# Covering One Face of a Histidine Kinase/HSP90-like ATPase Domain

The surface to be covered mixes greasy and charged ground. Two helices offer an exposed tryptophan, valines and leucines, an exposed strand carries alternating arginines and hydrophobic residues, and loops close the edges. The target is a histidine kinase/HSP90-like ATPase domain-containing protein from Actinomycetes, possibly one domain of a longer chain.

Target sequence: MELVRAVPDTAKVRRWAESLLSDLVEDDLVDVLLVVTELAANVFDHALFPARLKLRMSAEPCVVSIVAEDASPDLPQLKPSSTESVRSRGLVLVDQLSEQWGTVRRAVGKSVWAVMRCTATP

The binder is an 88-residue miniprotein.

Starting design: MTEEERRELVREFFNFAKEKLDEETRRGIEFDFEYDFETDEGYFYVLFLNPKARESFLKLYREHPDRLEVYRKAFRLDDEEFLELLEQ

The predicted pose of the binder on its target:
């Protein structure tokens, strides 16, 4: 029996992240929100519950840390660039925009994390 | 309360804290957000990196009790003394 699943809504996660990060310069904010959106979308598409997205902002140095967790043991991998799939482009985007990212197998499930440097407005 | 109202409370909190806390204190505070995809709920946390930042933050809120109930609804805090203050 398959329960009715809520329609994926990465916009809600994005709006919350935007509220926390309103002090970032616009270009940095856009990049962070893109990474948040890609990680959240990946959770919606292939994740098992429990699933969470965690975001932490540090002020000095200005760093945003993003962690997406779910109960699936399958680790995501970078795929060659492809014109056929938006999904394969998601982790490529994370790799391009973040300072560093990676994956960690956990006792239950996995984490995909990204660290992004930023500049805050005065 | 609606989610939009909660987001506005979080923004008000950040603006108030930035206005009232000096830069050194603000550097000792981290803001965490956690979103649960199963329940479709977001949670905000304030983390203190050192005792001086914690004390300054708590003093700020003791001096502004009119804001405590508003922020209690917006945040989940793990600091026992601050939680005690918010429960009053």

The target's strand runs from Arg52 to Ser58, its helices contribute Val13, Trp16, Leu20, Val43 and Phe44, and Asp23 and Glu60 supply negative charge. The binder lays its first strand (residues 30 to 36) beside the target's strand, inserts Phe37 from the following loop, and rests its first helix near Trp16 and Leu20. Structures and binding effects alike are computed, read from how a structure prediction model scores the interface, and none is measured.

## The first strand beside the target's strand

The first candidate carries Y35L. In the starting design, the binder's Tyr35 lies against the target's Val13, and its backbone pairs with that of Leu53. Does Y35L sacrifice binding strength?

Yes, a great deal of predicted strength is sacrificed, and the starting design remains the running best. The model finds no reliable placement for this variant, so contacts cannot explain the loss.

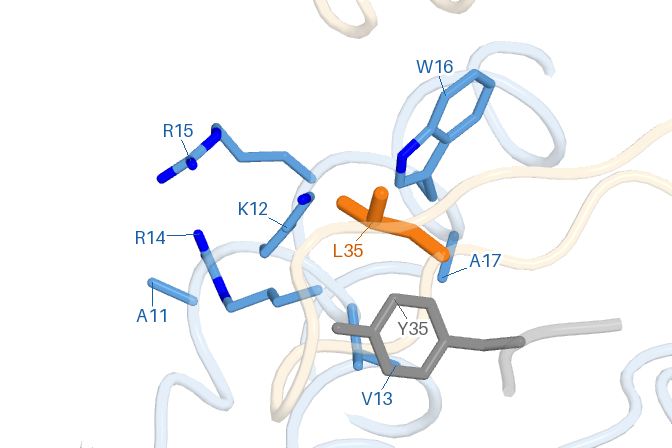
Y35L, laid onto the earlier design's pose, with the old side chain in gray, the new one in orange and target residues, including Val13 and Trp16, in blue. These views use one predicted model apiece and draw its polar contacts as dashes; a bond that most other predictions lack is treated as absent in the text.

The next candidate carries F33D, two residues back along the strand. Phe33 of the binder rests on the target's Trp16 and Leu55 and pairs with Leu55 through its backbone. Is the F33D variant worse at binding than the running best?

Yes, it is predicted to be far worse, and it is set aside. Again no dependable pose emerges. A likely reason is that a charged aspartate suits the greasy ground by Trp16 and Leu55 poorly.

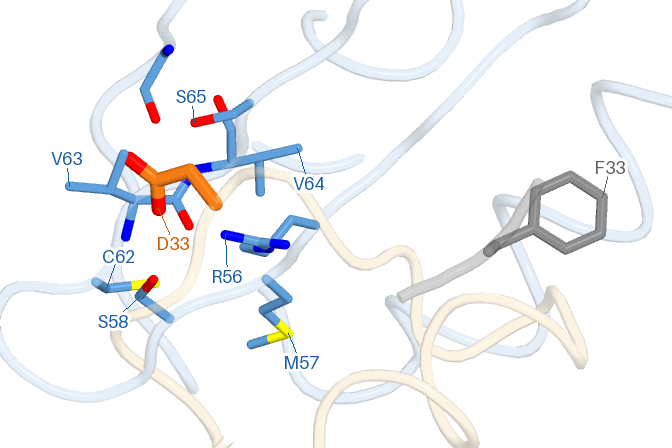
F33D, laid onto the earlier design's pose, near target residues Arg56, Met57 and Ser58.

## The second helix, the first helix and the strand

Arg27, on the binder's second helix, lies against the target's Glu60. The candidate is R27K. Will the target be bound less tightly after it?

No, about equally tightly, by prediction, so the running best stays. Lys27 still rests on Glu60, probably because both side chains are long and positively charged.

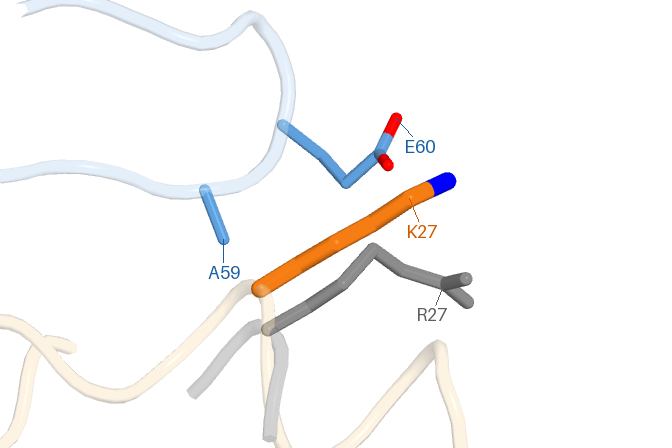
R27K beside target residues Ala59 and Glu60.

Two mutations come together next: K18R and Y35L. Lys18, on the first helix, forms a salt bridge with the target's Asp23, while Tyr35 holds its place by Val13 and Leu53. Do K18R and Y35L together sacrifice binding strength?

Yes, predicted strength is plainly sacrificed, and neither mutation is kept. K18R preserves the positive charge, and Y35L is already costly alone, which may account for the loss. With no trustworthy pose, the contacts cannot confirm it.

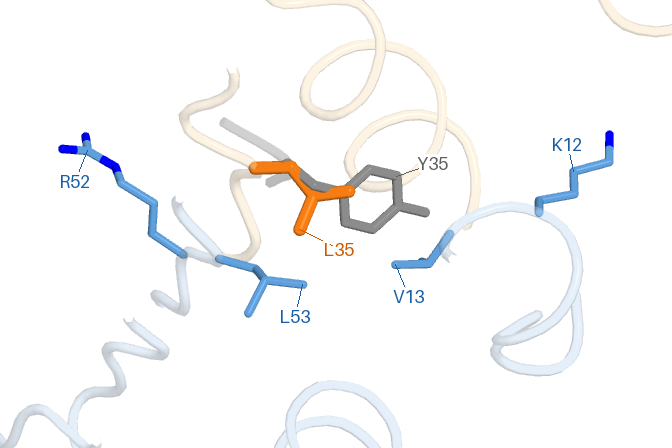
Y35L near target residues Lys12, Val13, Arg52 and Leu53.

## The strand and the turn that follows it

Phe31 of the binder meets the target through backbone pairing with Met57. Is the F31Y variant worse at binding than the running best?

No, the two are computed to be comparable, and the running best is unchanged. Tyr31 keeps the pairing. Elsewhere, Lys18 gains a hydrogen bond to Thr121 and Glu34 loses its packing against Arg52. The mutation is probably tolerated because backbone pairing depends little on which aromatic side chain is present.

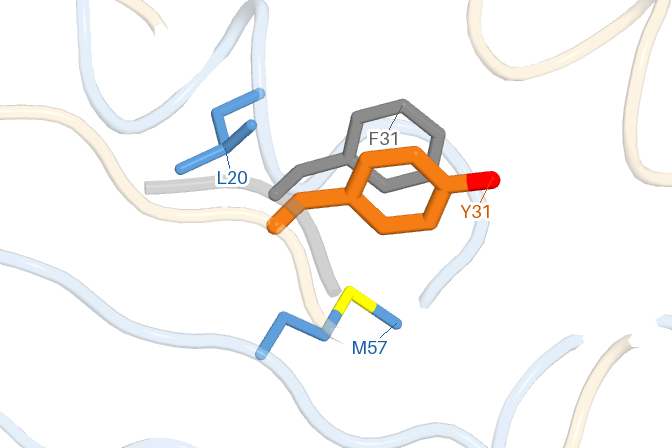
F31Y with target residues Leu20 and Met57.

Now Y35L is paired with D40G. Tyr35 has the contacts already described. Asp40, at the start of the binder's second strand, forms a salt bridge with the target's Lys12 and a hydrogen bond to it through its own backbone. Will the target be bound less tightly after Y35L and D40G?

No, more tightly, according to the prediction, and both mutations are carried forward. Leu35 now reaches Val7, Val13 and Trp16 and keeps its pairing with Leu53. Gly40 has only slight contact with Ala6 and Val7, and the bonds to Lys12 are gone. Phe37 gains backbone pairing and packing with Val7, and Arg11 bonds to the backbone of Ser19. Since Y35L alone fares badly, the gain seems to depend on the company of D40G.

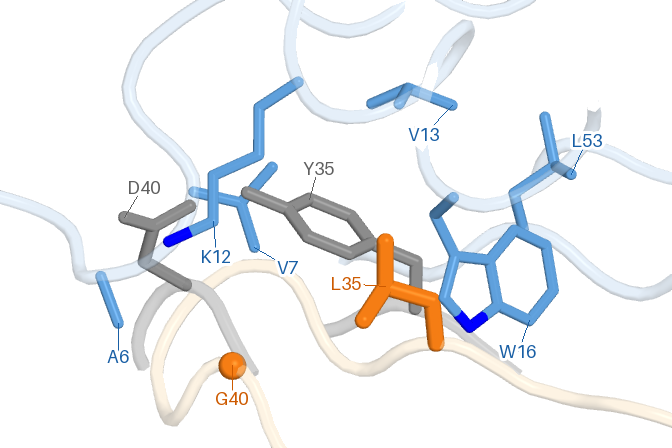
Y35L and D40G among target residues Ala6, Val7, Lys12, Val13, Trp16 and Leu53.

The next candidate joins E23K and D36Q. Glu23, on the second helix, sits near the target's Glu60, negative beside negative. Asp36, at the end of the first strand, forms a salt bridge with Arg52. Do E23K and D36Q sacrifice binding strength?

Yes, the predicted sacrifice is large, and both are dropped. No reliable pose is found. Glutamine cannot keep the charge pairing with Arg52, which may contribute, but the two mutations are not separated.

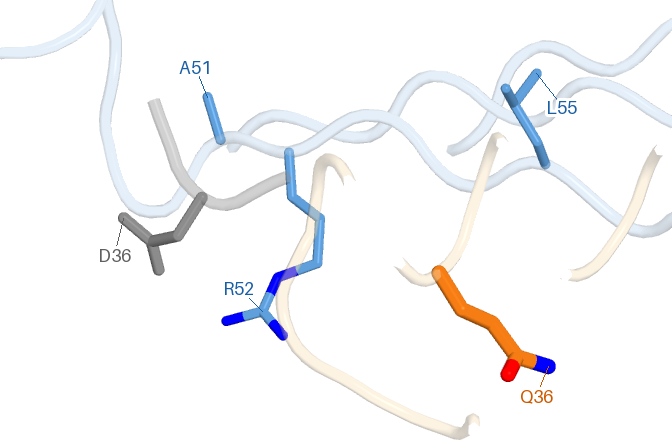
D36Q, laid onto the earlier design's pose, near target residues Ala51, Arg52 and Leu55.

## The face of the first helix

Arg7 of the binder lies on the target's Trp16 and hydrogen-bonds to Ser19. Is the R7I variant worse at binding than the running best?

No, it is predicted to be better, and R7I joins the running best. Ile7 settles against Ser19 and Leu20, even though Lys18 loses its salt bridge with Asp23 and Leu47 its contact with Arg56. A greasy side chain probably suits Leu20 better than a charged one.

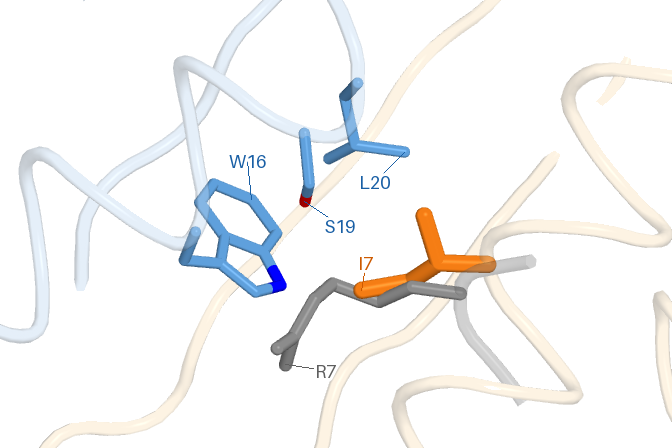
R7I near target residues Trp16, Ser19 and Leu20.

Four mutations follow: F14R and K18R on the first helix, R26N on the second, and L77G in a distant loop. Of the old residues, only Lys18 has a lasting contact, a hydrogen bond to the backbone of Thr121. Will the target be bound less tightly after these four?

No, more tightly, in the model's estimate, and all four are kept. Arg14 forms a salt bridge with Asp23, bonds to the backbone of Leu20 and lies against Met57. Arg18 also forms a salt bridge with Asp23. Asn26 only grazes Ala59, and Gly77 touches nothing. Added positive charge near Asp23 is the likely benefit, though no single mutation is isolated.

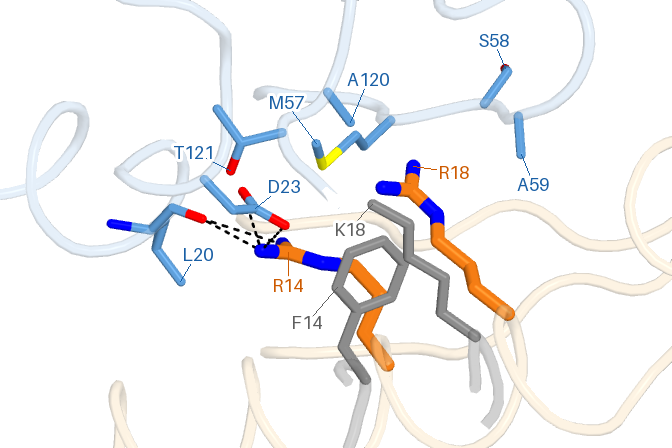
F14R and K18R near target residues Leu20, Asp23, Met57, Ser58, Ala59, Ala120 and Thr121.

## The loop after the strand

This candidate combines E3P, E34V, F37W and E38D. Glu3 has slight contact with the target's Trp16. Glu34 forms a salt bridge with Arg52 and lies on Lys54. Phe37 nestles among Val7, Val13, Val43, Phe44, Ala51, Arg52 and Leu53, with backbone pairing to Val7 and Ala51. Glu38 pairs through its backbone with Ala6. Do these four mutations sacrifice binding strength?

Yes, heavily, by prediction, and none is kept. The pose is unreliable. Tryptophan may be too large for the crowded site around Phe37, but with four changes at once the cause stays open.

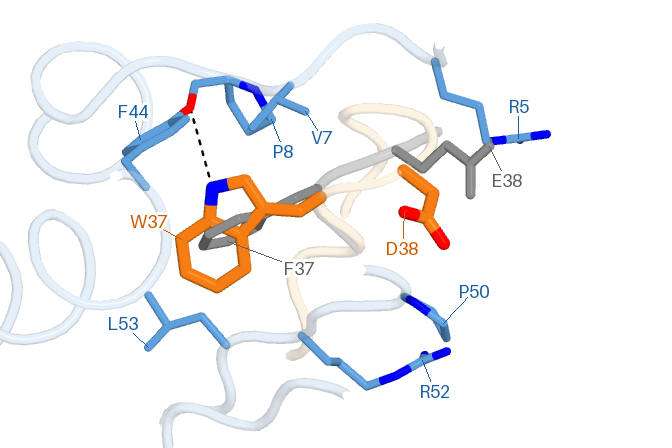
F37W and E38D near target residues Arg5, Val7, Pro8, Phe44, Pro50, Arg52 and Leu53.

Next come I29W, just before the first strand, and T39E, in the loop. Ile29 grazes the target's Met57, and Thr39 grazes Ala6. Is the variant with I29W and T39E worse at binding than the running best?

Yes, it is predicted to be worse, and the running best stands. Neither new side chain holds a lasting contact. Glu3 and Ile7 gain contact with Trp16, and Asn26 with Ala59, but Leu35 and Phe37 both let go of Val7. That weaker hold on Val7 may explain the loss, whichever mutation causes it.

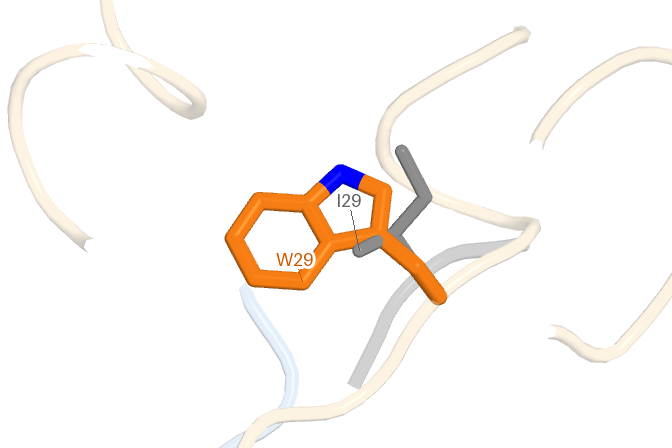
I29W, with no target residue close enough to be drawn.

F37L now stands alone, at the residue just described among Val7, Val13, Val43 and Phe44. Will the target be bound less tightly after F37L?

Yes, less tightly, the model predicts, and Phe37 stays. Leu37 keeps Val43, Phe44, Ala51, Arg52 and Leu53 but gives up Val7 and Val13, along with the backbone pairing to Val7. Arg14, Leu35 and Asp36 also lose contacts. Leucine is smaller than phenylalanine and probably fills the site less well.

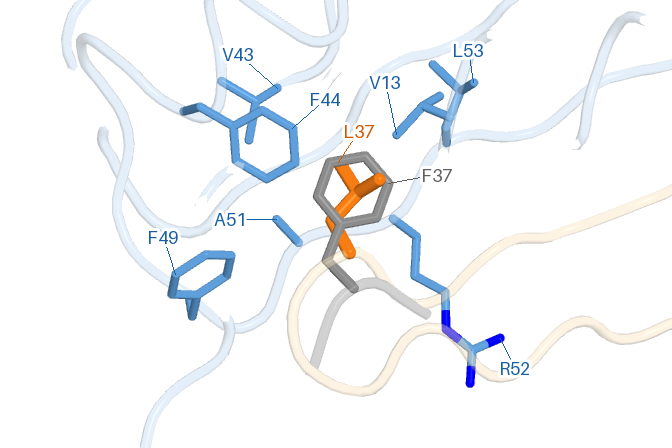
F37L among target residues Val13, Val43, Phe44, Phe49, Ala51, Arg52 and Leu53.

F37L returns with R11K, R18K and L83E. Arg11 hydrogen-bonds to Ser22 and the backbone of Ser19 and lies on Leu20; Arg18 forms its salt bridge with Asp23; Leu83 is away from the target. Do the four together sacrifice binding strength?

Yes, some predicted strength is sacrificed, and none of the four is adopted. Lys11 keeps both hydrogen bonds but not Leu20, Lys18 loses Asp23, and Glu83 touches nothing. Leu37 again misses Val7. The cost of F37L alone makes it a likely contributor; the shares of the others are unknown.

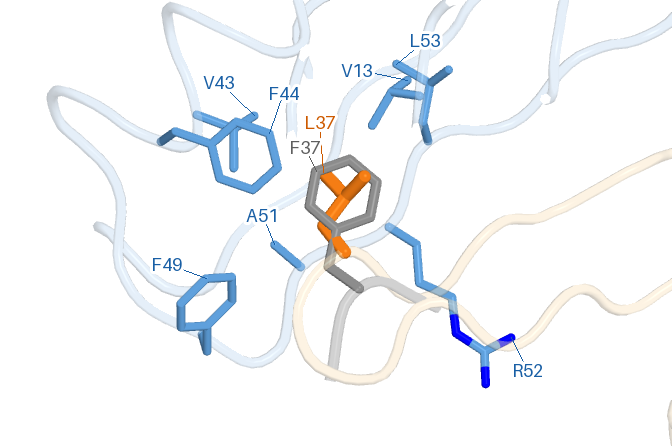
F37L among target residues Val13, Val43, Phe44, Phe49, Ala51, Arg52 and Leu53.

## Along the strands once more

The mutations here are F31M, E34L, T39D and L47I. Phe31 pairs with the target's Met57 through its backbone, Glu34 forms a salt bridge with Arg52 and lies on Lys54, and Thr39 and Leu47 have slight contact with Ala6 and Arg56. Is this variant worse at binding than the running best?

Yes, it is computed to be worse, and the running best is kept. Met31 retains its pairing and Ile47 its slight contact, while Asp39 has none. Leu34 covers Arg52 and Lys54 but cannot offer them a negative charge, a plausible part of the loss. Asp36 also loses its salt bridge with Arg52, and Phe37 its pairing with Val7.

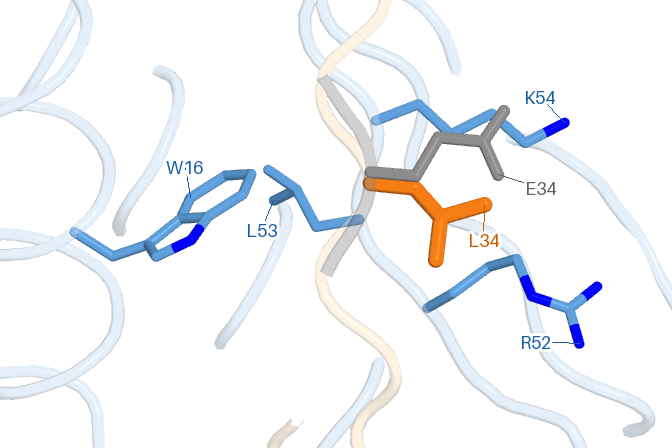
E34L near target residues Trp16, Arg52, Leu53 and Lys54.

E30Y and F31W arrive together. Glu30 forms a salt bridge with the target's Arg56 and a hydrogen bond to Ser58; Phe31 has its backbone pairing with Met57. Will the target be bound less tightly after E30Y and F31W?

No, more tightly, by prediction, and both are carried forward. Tyr30 still lies against Arg56 and Ser58, without the salt bridge or hydrogen bond, and Trp31 keeps the pairing. The contacts show losses rather than gains, so they do not explain the improvement.

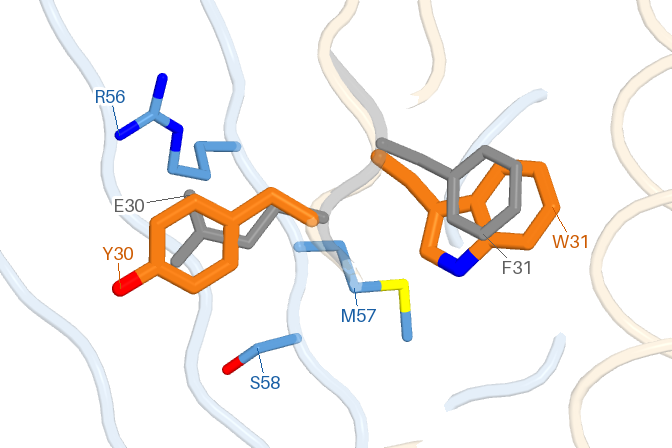
E30Y and F31W near target residues Arg56, Met57 and Ser58.

Then come R11E and L35M. Arg11 hydrogen-bonds to Ser22 and to the backbone of Ser19, while Leu35 covers Val7 and Trp16 and pairs with Leu53. Do R11E and L35M sacrifice binding strength?

Yes, much predicted strength is sacrificed, and both are rejected. Glu11 only skims Ser19, Leu20 and Ser22. Met35 keeps Trp16 and the pairing but trades Val7 for Pro8. Arg14 loses both Asp23 and Met57. Reversing the charge at position 11 is a likely contributor, though L35M is not ruled out.

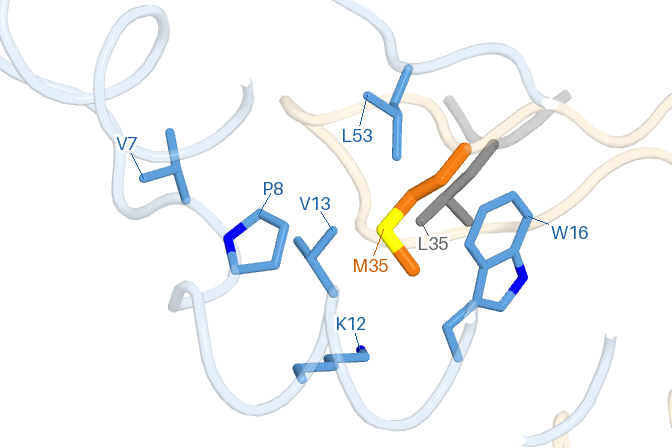
L35M among target residues Val7, Pro8, Lys12, Val13, Trp16 and Leu53.

The candidate now is R14Y, N15R, Y30V and F33N. Arg14 holds Asp23, the backbone of Leu20 and Met57; Asn15 grazes Asp23; Tyr30 covers Arg56 and Ser58; Phe33 rests on Trp16, Leu20 and Leu55, with backbone pairing to Leu55. Is this variant worse at binding than the running best?

Yes, far worse, the model predicts, so all four are discarded. Arg15 takes up the salt bridge with Asp23, but Tyr14 keeps only Met57 and Val30 only Arg56. Asn33 retains its pairing, Trp16 and Leu20, yet loses its packing on Leu55. A polar side chain probably suits this greasy spot poorly, though the other changes may share the blame.

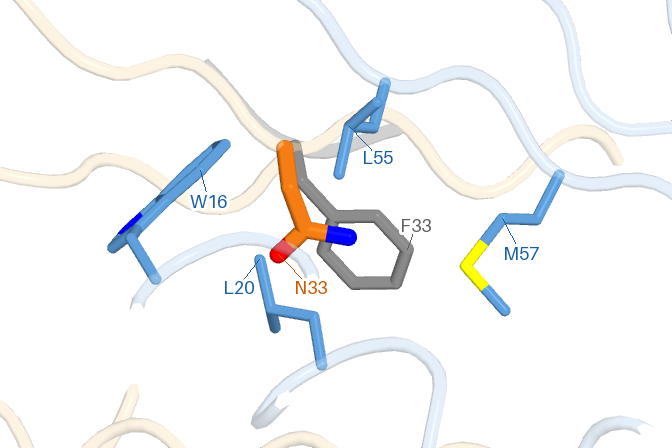
F33N near target residues Trp16, Leu20, Leu55 and Met57.

## The whole interface

The overall best is therefore the design with R7I, F14R, K18R, R26N, E30Y, F31W, Y35L, D40G and L77G. It is predicted to bind far better than the starting design, with a confidently modelled interface; whether it really binds is unknown.

Final design: MTEEERIELVREFRNFAREKLDEETNRGIYWDFELDFETGEGYFYVLFLNPKARESFLKLYREHPDRLEVYRKAFRGDDEEFLELLEQ

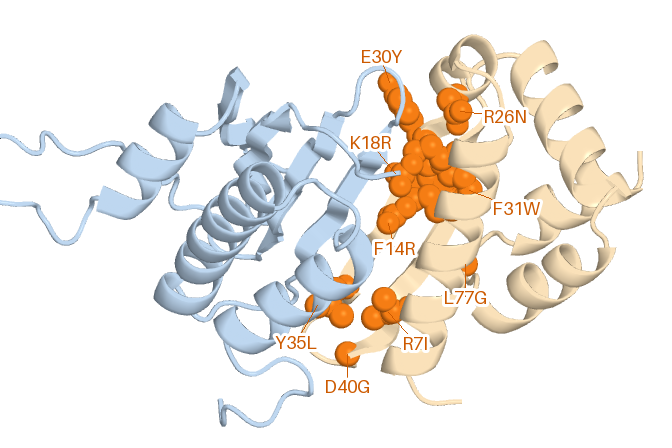
The whole final complex, with the target in pale blue, the binder in pale orange and the side chains that differ from the start as orange spheres.

## What this target wants from a binder

The predictions favor large aromatic side chains at two binder positions. Phe33 faces Trp16, Leu20 and Leu55, and both polar replacements fare far worse, one of them alone. Phe37 fills the site lined by Val7, Val13, Val43 and Phe44; leucine there is worse even alone, and tryptophan appears only in a failing group.

Position 35 favors leucine, but only with glycine at 40. At position 31, backbone pairing with Met57 survives every side chain modelled in place, and tyrosine at 30 with tryptophan at 31 is favored as a pair, for reasons the contacts leave unclear.

On the first helix, the predictions favor a greasy residue at 7, against Leu20, and arginine at 11, 14 and 18, near Ser19, Ser22 and Asp23. Either arginine or lysine serves at 27, beside Glu60. Negative residues at 34 and 36 suit Arg52, though the evidence comes only from grouped mutations.

What to avoid, on these predictions, is a polar or charged residue at 33, a smaller side chain at 37 and, less certainly, a negative charge at 11. Mutations should also be judged in context, since Y35L is costly alone yet part of a gain beside D40G.